# Fitting a minibinder to a DUF2241 domain-containing protein

The surface this binder covers is formed by two short helical stretches and their adjoining loops on a DUF2241 domain-containing protein from Alphaproteobacteria. The binder is a helical miniprotein of 68 residues.

Target sequence: MTDPVSDRTAMIAQMAPRLTPGRFVFVTGAPEALSASALATYREDEGMSLILPLEVAATAGLDTTLPMRCITLQVHSALDGVGLTAAVADALAGAAIPCNVVAAYHHDHIFVPEDRTDDAMACLTALSEAAGE

Starting binder sequence: RSRYEELIELANELYAKAKELGASARLISRIERMRAVFEKEKAENGDASEEQYNIAMIALDKFFKEVQ

Predicted complex (target, then binder):
């Protein structure tokens, strides 16, 4: 990283948030075999946490009362980088939009309540445009 | 018998067994939600796909084991 401020600003300007198709829920208590249908899994002390397609969770009788949408930041993630995730979370918090971030190997994925999706997309798009000015 | 008809029958059996054995309210509620989903999907979208059937059977099997 040759200039952290410049690198951070460039990543934000180029992050190109994209709304991913599908509705998802964060659940626990799913049958172990359903991990294969999960977008993500994380083993916690309380048990396995999953991000499931809403329809899969519903079929399995799991709680689907807080559907989420996934916004993928199309810029390539840098696991040793700094600043992009923080800027995104700060912008959404400033707009009072709950978010859950999955910092994956290739991209960051931002989960927001389904009823806040348009606000979240507008917020992140404005952040990206401001950074590119 | 269609896939959703089979699934609804199994959910009804599971519900009856859960009530008889005094299963937790949480487990009872999950069984009721599954049954409601099967009824709704049957009414709106016809029979279950192979994938939907397999997911439902996995969940039902787990709940039958939990009702003990």
């Amino acid at each position: 990283m040759t200039d952290p401020v410049s690198d951070r600003t460039a990543m934000i300007a180029q992050m190109a948030p994209r709304l991913t198709p599908g509705r998802f829920v964060f659940v626990t208590g799913a049958p172990e075999a359903l991990s294969a249908s999960a977008l993500a899994t994380y083993r916690e002390d309380e048990g396995m946490s999953l991000i499931l397609p809403l329809e899969v969770a519903a079929t399995a009788g799991l709680d689907t009362t807080l559907p989420m949408r996934c916004i993928t930041l199309q810029v390539h993630s840098a696991l040793d980088g700094v600043g992009l995730t923080a800027a995104v979370a700060d912008a959404l918090a400033g707009a009072a939009i709950p978010c859950n971030v999955v910092a994956a190997y290739h991209h960051d994925h931002i989960f927001v309540p389904e009823d806040r999706t348009d606000d979240a997309m507008a917020c992140l798009t404005a952040l990206s445009e401001a950074a590119g000015e | 018998r269609s896939r959703y008809e089979e699934l609804i029958e199994l959910a009804n059996e599971l519900y009856a067994k859960a009530k008889e054995l005094g299963a937790s309210a949480r487990l009872i509620s999950r069984i009721e939600r599954m049954r409601a989903v099967f009824e709704k999907e049957k009414a709106e979208n016809g029979d279950a796909s192979e994938e939907q059937y397999n997911i439902a059977m996995i969940a039902l099997d787990k709940f039958f084991k939990e009702v003990q």

The patch lies within target residues T28 to S37 and E55 to D63, and the binder faces it with helices 2 and 3. All structures and binding effects here are computed predictions, not measurements.

Each step makes one replacement in the binder and compares the result with the working design, the best version so far.

## Step 1: M34G

Problem: What verdict would you give M34G, in helix 2, for binding the target?

Solution: Very unfavourable; predicted binding drops sharply. Binder M34 rests against target A60, and with glycine no reliable binding arrangement emerges. Glycine removes the packing side chain and may also loosen the helix.

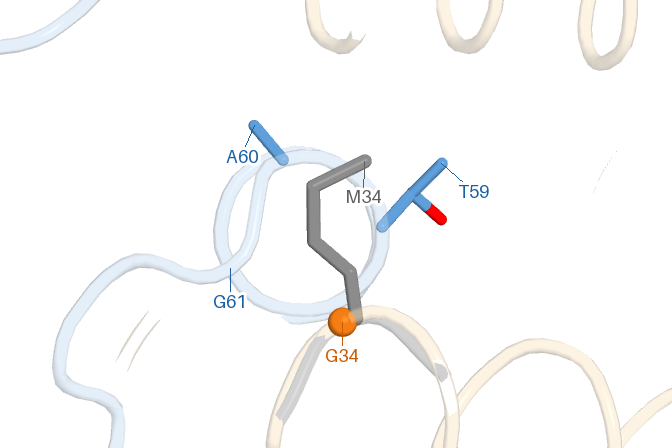
M34G overlaid on the earlier pose near target T59, A60 and G61, with the old side chain gray, the new residue orange and target residues blue. Each close-up shows one of several predicted models, with close polar atoms joined by dashes; a bond that most other predictions lack is treated as absent in the text.

## Step 2: M34Y

Problem: Does M34Y help or harm binding?

Solution: It harms predicted binding badly. With tyrosine replacing the methionine against target A60, the binder cannot be placed confidently. A rigid ring probably cannot fit where a flexible chain does.

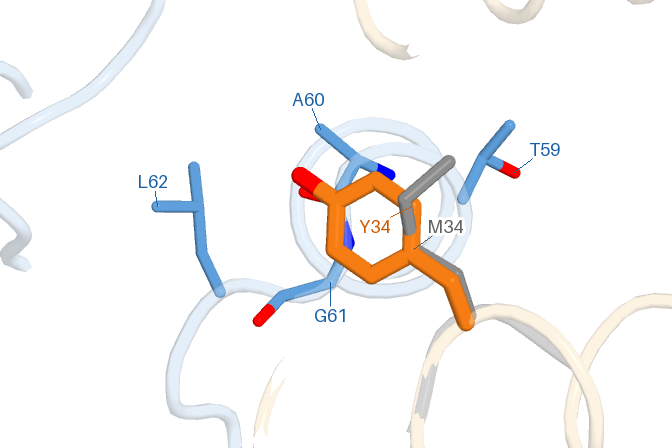
M34Y overlaid on the earlier pose, beside target T59 to L62.

## Step 3: V37I

Problem: Is binding better after V37I, or not?

Solution: No, it is predicted to be worse. Binder V37, in helix 2, touches target A58, and isoleucine leaves the docking uncertain. There may be no room for the extra carbon.

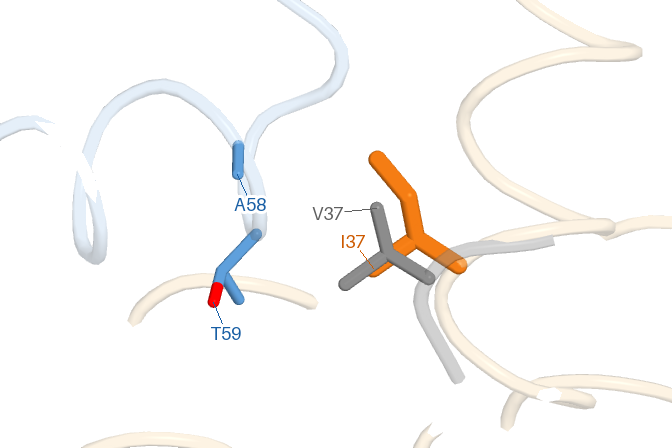
V37I beside target A58 and T59.

## Step 4: K62A

Problem: How would you judge K62A, in helix 3?

Solution: Favourable; predicted binding goes up. Lysine lies against target A30 and P31, while alanine keeps only P31. Binder R30 gains a hydrogen bond to the target T28 backbone and contact with G29, and binder R33 settles against target G61. Binder I55 and I58 lose target L34 and P31, respectively.

Trimming the long, charged side chain may let the binder sit better against the loops. K62A joins the working design.

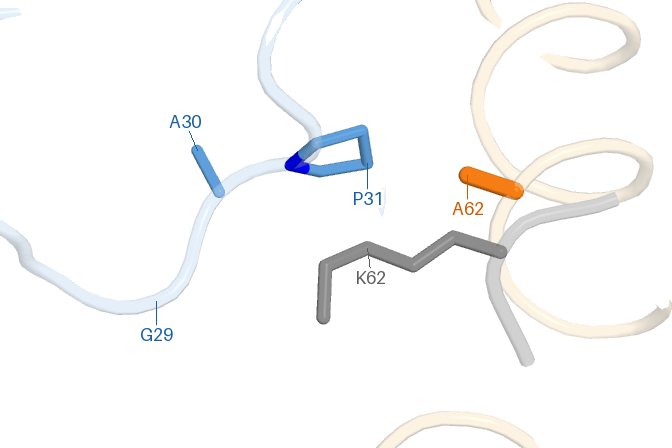
K62A beside target G29, A30 and P31.

## Step 5: A59L

Problem: Say plainly whether A59L helps or harms binding.

Solution: It harms, with a large predicted loss. The methyl group of binder A59, in helix 3, meets target A60. Leucine yields no dependable complex, suggesting that its bulk holds the surfaces apart.

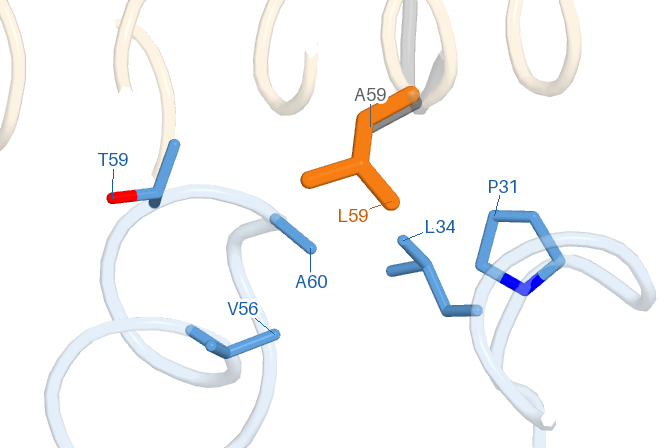
A59L overlaid on the earlier pose, among target P31, L34, V56, T59 and A60.

## Step 6: F38L

Problem: Does F38L leave binding better, or not?

Solution: No; modelled binding is worse. Binder F38, in helix 2, only grazes target T59, and leucine makes no lasting contact. Binder I58 regains target P31, but binder R30 loses target T28 and G29, and binder M34 loses target A60. The ring may serve to position its neighbours.

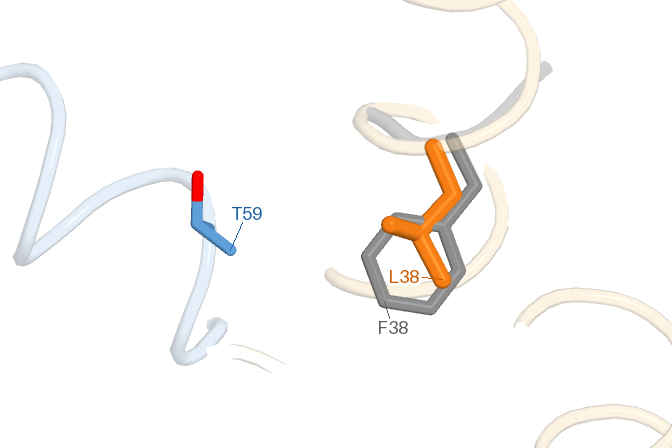
F38L beside target T59.

## Step 7: A59K

Problem: What is your verdict on A59K?

Solution: Very unfavourable; computed binding falls steeply. With lysine replacing the alanine against target A60, no convincing pose is found. Both a charged and a nonpolar larger residue fail here, which points to size as the obstacle.

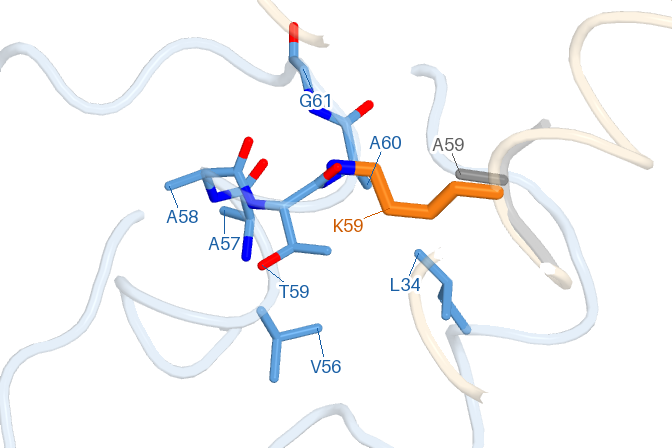
A59K overlaid on the earlier pose, near target L34 and V56 to G61.

## Step 8: Q52M

Problem: Is Q52M, in helix 3, a help or a harm?

Solution: It helps predicted binding greatly. Glutamine only brushes target T59, whereas methionine lightly touches E55, V56 and T59. Binder R30 gains contact with target G61, and binder I55 recovers target L34.

A flexible, nonpolar chain may suit this edge better than an amide that prefers water. Its own contacts are light, so some of the benefit may be indirect. The working design now carries K62A and Q52M.

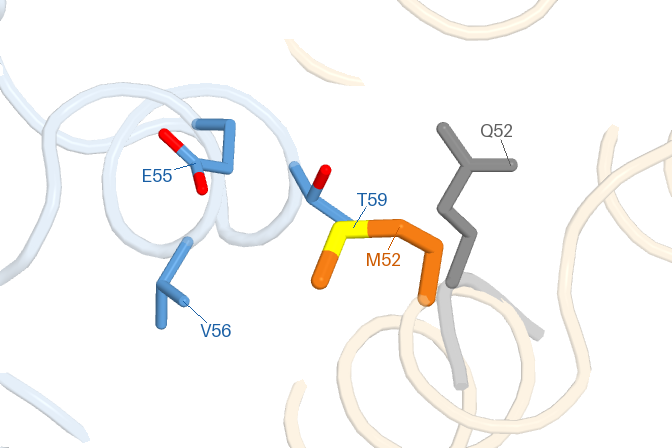
Q52M beside target E55, V56 and T59.

## Step 9: A56I

Problem: Does binding improve with A56I, or not?

Solution: No, it is predicted to be far worse. Binder A56, in helix 3, just reaches target T59, and isoleucine leaves the binder without a reliable placement. A light contact need not mean spare room for a branched side chain.

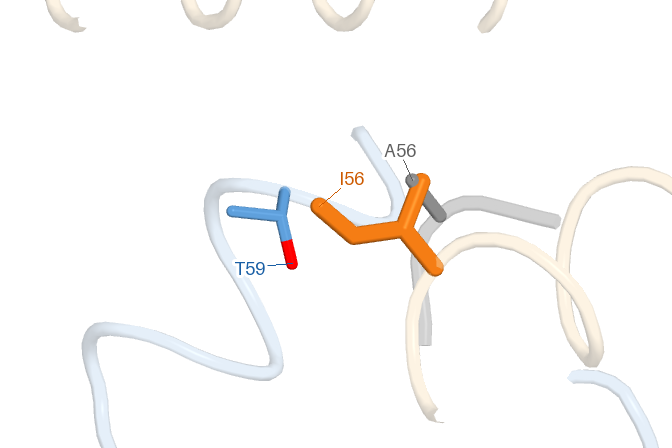
A56I beside target T59.

## Step 10: I58V

Problem: How would you rate I58V, in helix 3?

Solution: Unfavourable; predicted binding goes down. Valine keeps isoleucine's contacts with target A33 and L34, but binder R30 loses its hydrogen bond to the target T28 backbone. The shorter chain may fill this nonpolar spot less well, though the local contacts do not explain the loss.

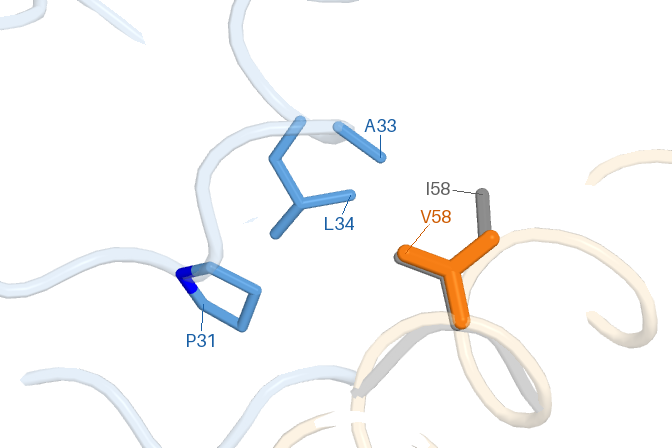
I58V beside target P31, A33 and L34.

## Step 11: I58Y

Problem: Would I58Y help binding or harm it?

Solution: It harms modelled binding severely. Isoleucine nestles against target A33 and L34, while tyrosine gives no trustworthy pose. Its large ring and polar tip probably fit this surface poorly.

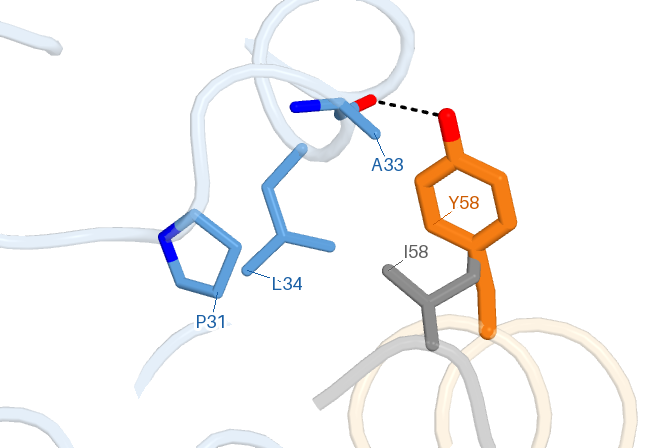
I58Y beside target P31, A33 and L34.

## Step 12: M34N

Problem: Is binding better after M34N, or not?

Solution: No; the prediction is far worse. Asparagine trades packing against target A60 for hydrogen bonds to the backbone of T59 and G61. Binder I58 gains target P31, but binder R30 loses its backbone hydrogen bonds to target T28 and G29 and its contact with G61.

The new bonds apparently cannot repay these losses. Together with glycine and tyrosine, this suggests a need for methionine's flexible, nonpolar reach.

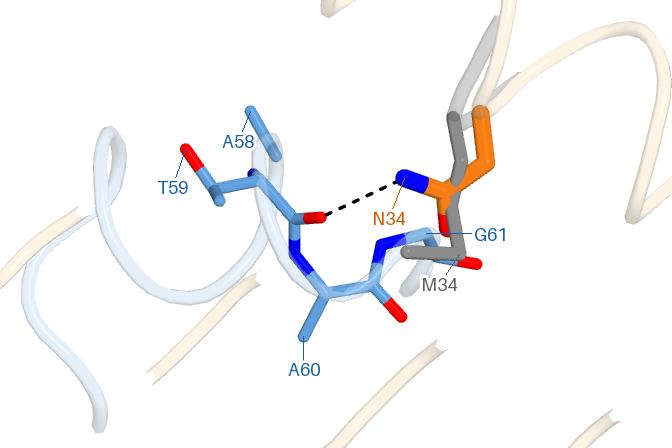
M34N beside target A58 to G61.

## Step 13: I55F

Problem: What verdict does I55F, in helix 3, deserve?

Solution: Very unfavourable; expected binding falls a long way. Binder I55 spans target L34, V56 and T59, bridging both helical stretches. Phenylalanine keeps V56 and reaches S37 but loses L34 and T59, so shape seems to matter as well as hydrophobicity.

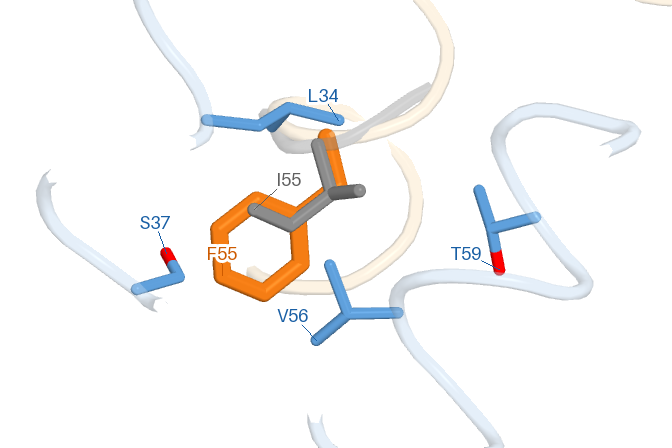
I55F among target L34, S37, V56 and T59.

## Step 14: A62I

Problem: Does A62I help or harm?

Solution: It harms predicted binding greatly. Binder A62 sits against target P31, and with isoleucine the complex becomes uncertain. Alanine outperforms lysine too, suggesting that space beside this proline is tight.

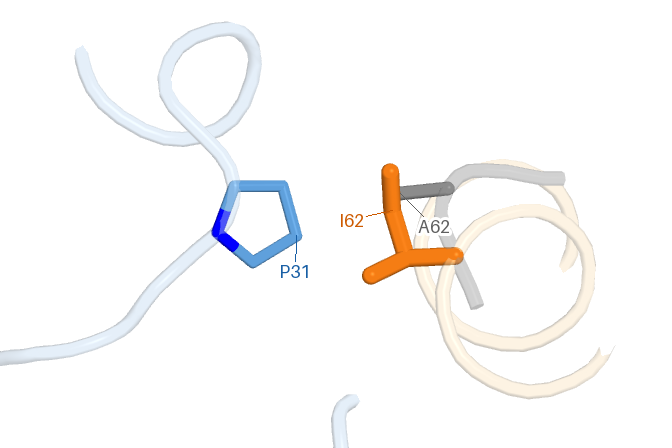
A62I beside target P31.

## Step 15: F63Y

Problem: Is binding better with F63Y, in helix 3, or not?

Solution: Better, yes, as modelled. Tyrosine preserves the ring's contact with target P31 and adds a hydrogen bond to the backbone of target A60. The hydroxyl probably supplies a polar anchor without sacrificing packing. F63Y joins the working design.

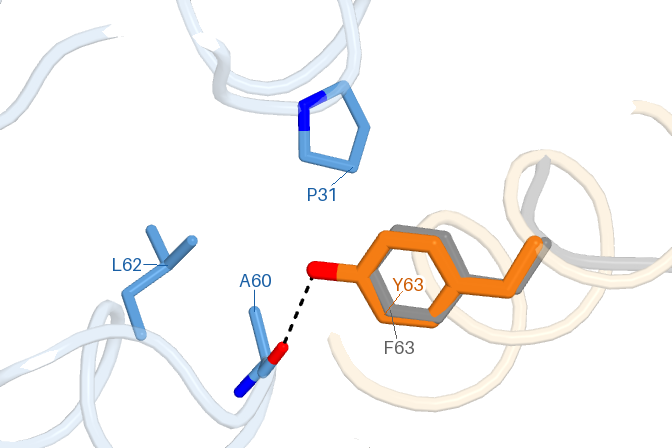
F63Y beside target P31, A60 and L62.

## Step 16: A56S

Problem: What verdict would you give A56S?

Solution: Neutral; predicted binding is about flat. Serine turns a faint contact with target T59 into a hydrogen bond, but binder I55 loses target L34 and binder I58 loses target A33. Gain and losses may cancel, and the working design keeps alanine.

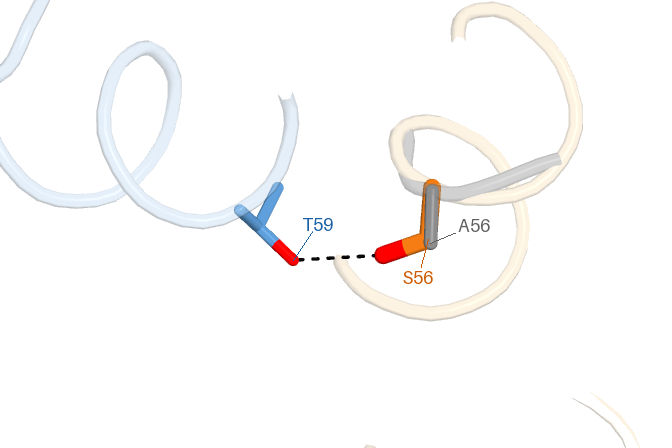
A56S beside target T59.

## What this target wants from a binder

The best design overall carries Q52M, K62A and F63Y. Its interface is confidently modelled, and its predicted binding is far better than that of the starting design.

Final sequence: RSRYEELIELANELYAKAKELGASARLISRIERMRAVFEKEKAENGDASEEMYNIAMIALDAYFKEVQ

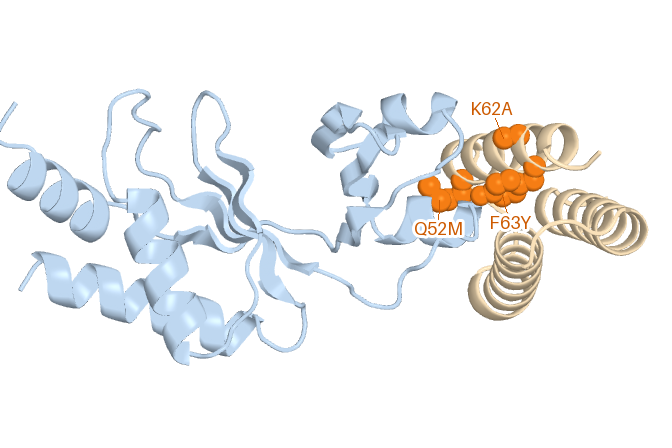
The final complex, with the target pale blue, the binder pale orange and the side chains of binder M52, A62 and Y63 as orange spheres.

The predictions favor a closely fitted nonpolar core: binder M34 against target T59 and A60, binder V37 against target A58, binder I55 across target L34, V56 and T59, and binder I58 against target A33 and L34. At the edges, they prefer methionine at binder position 52, beside target E55, and phenylalanine over leucine at binder position 38.

They also favor small side chains where the surfaces seem closest: alanine at binder positions 59 and 62, and alanine or serine at 56. The favored hydrogen bonds go to the target's backbone, from binder R30 to T28 and G29, from binder R33 to G61, and from binder Y63 to A60.

On the binder, the predictions argue against bulk at 56, 59 or 62, aromatic rings at 34, 55 or 58, enlarging V37, shortening M34 or I58, and adding a hydrogen bond at the expense of the surrounding fit.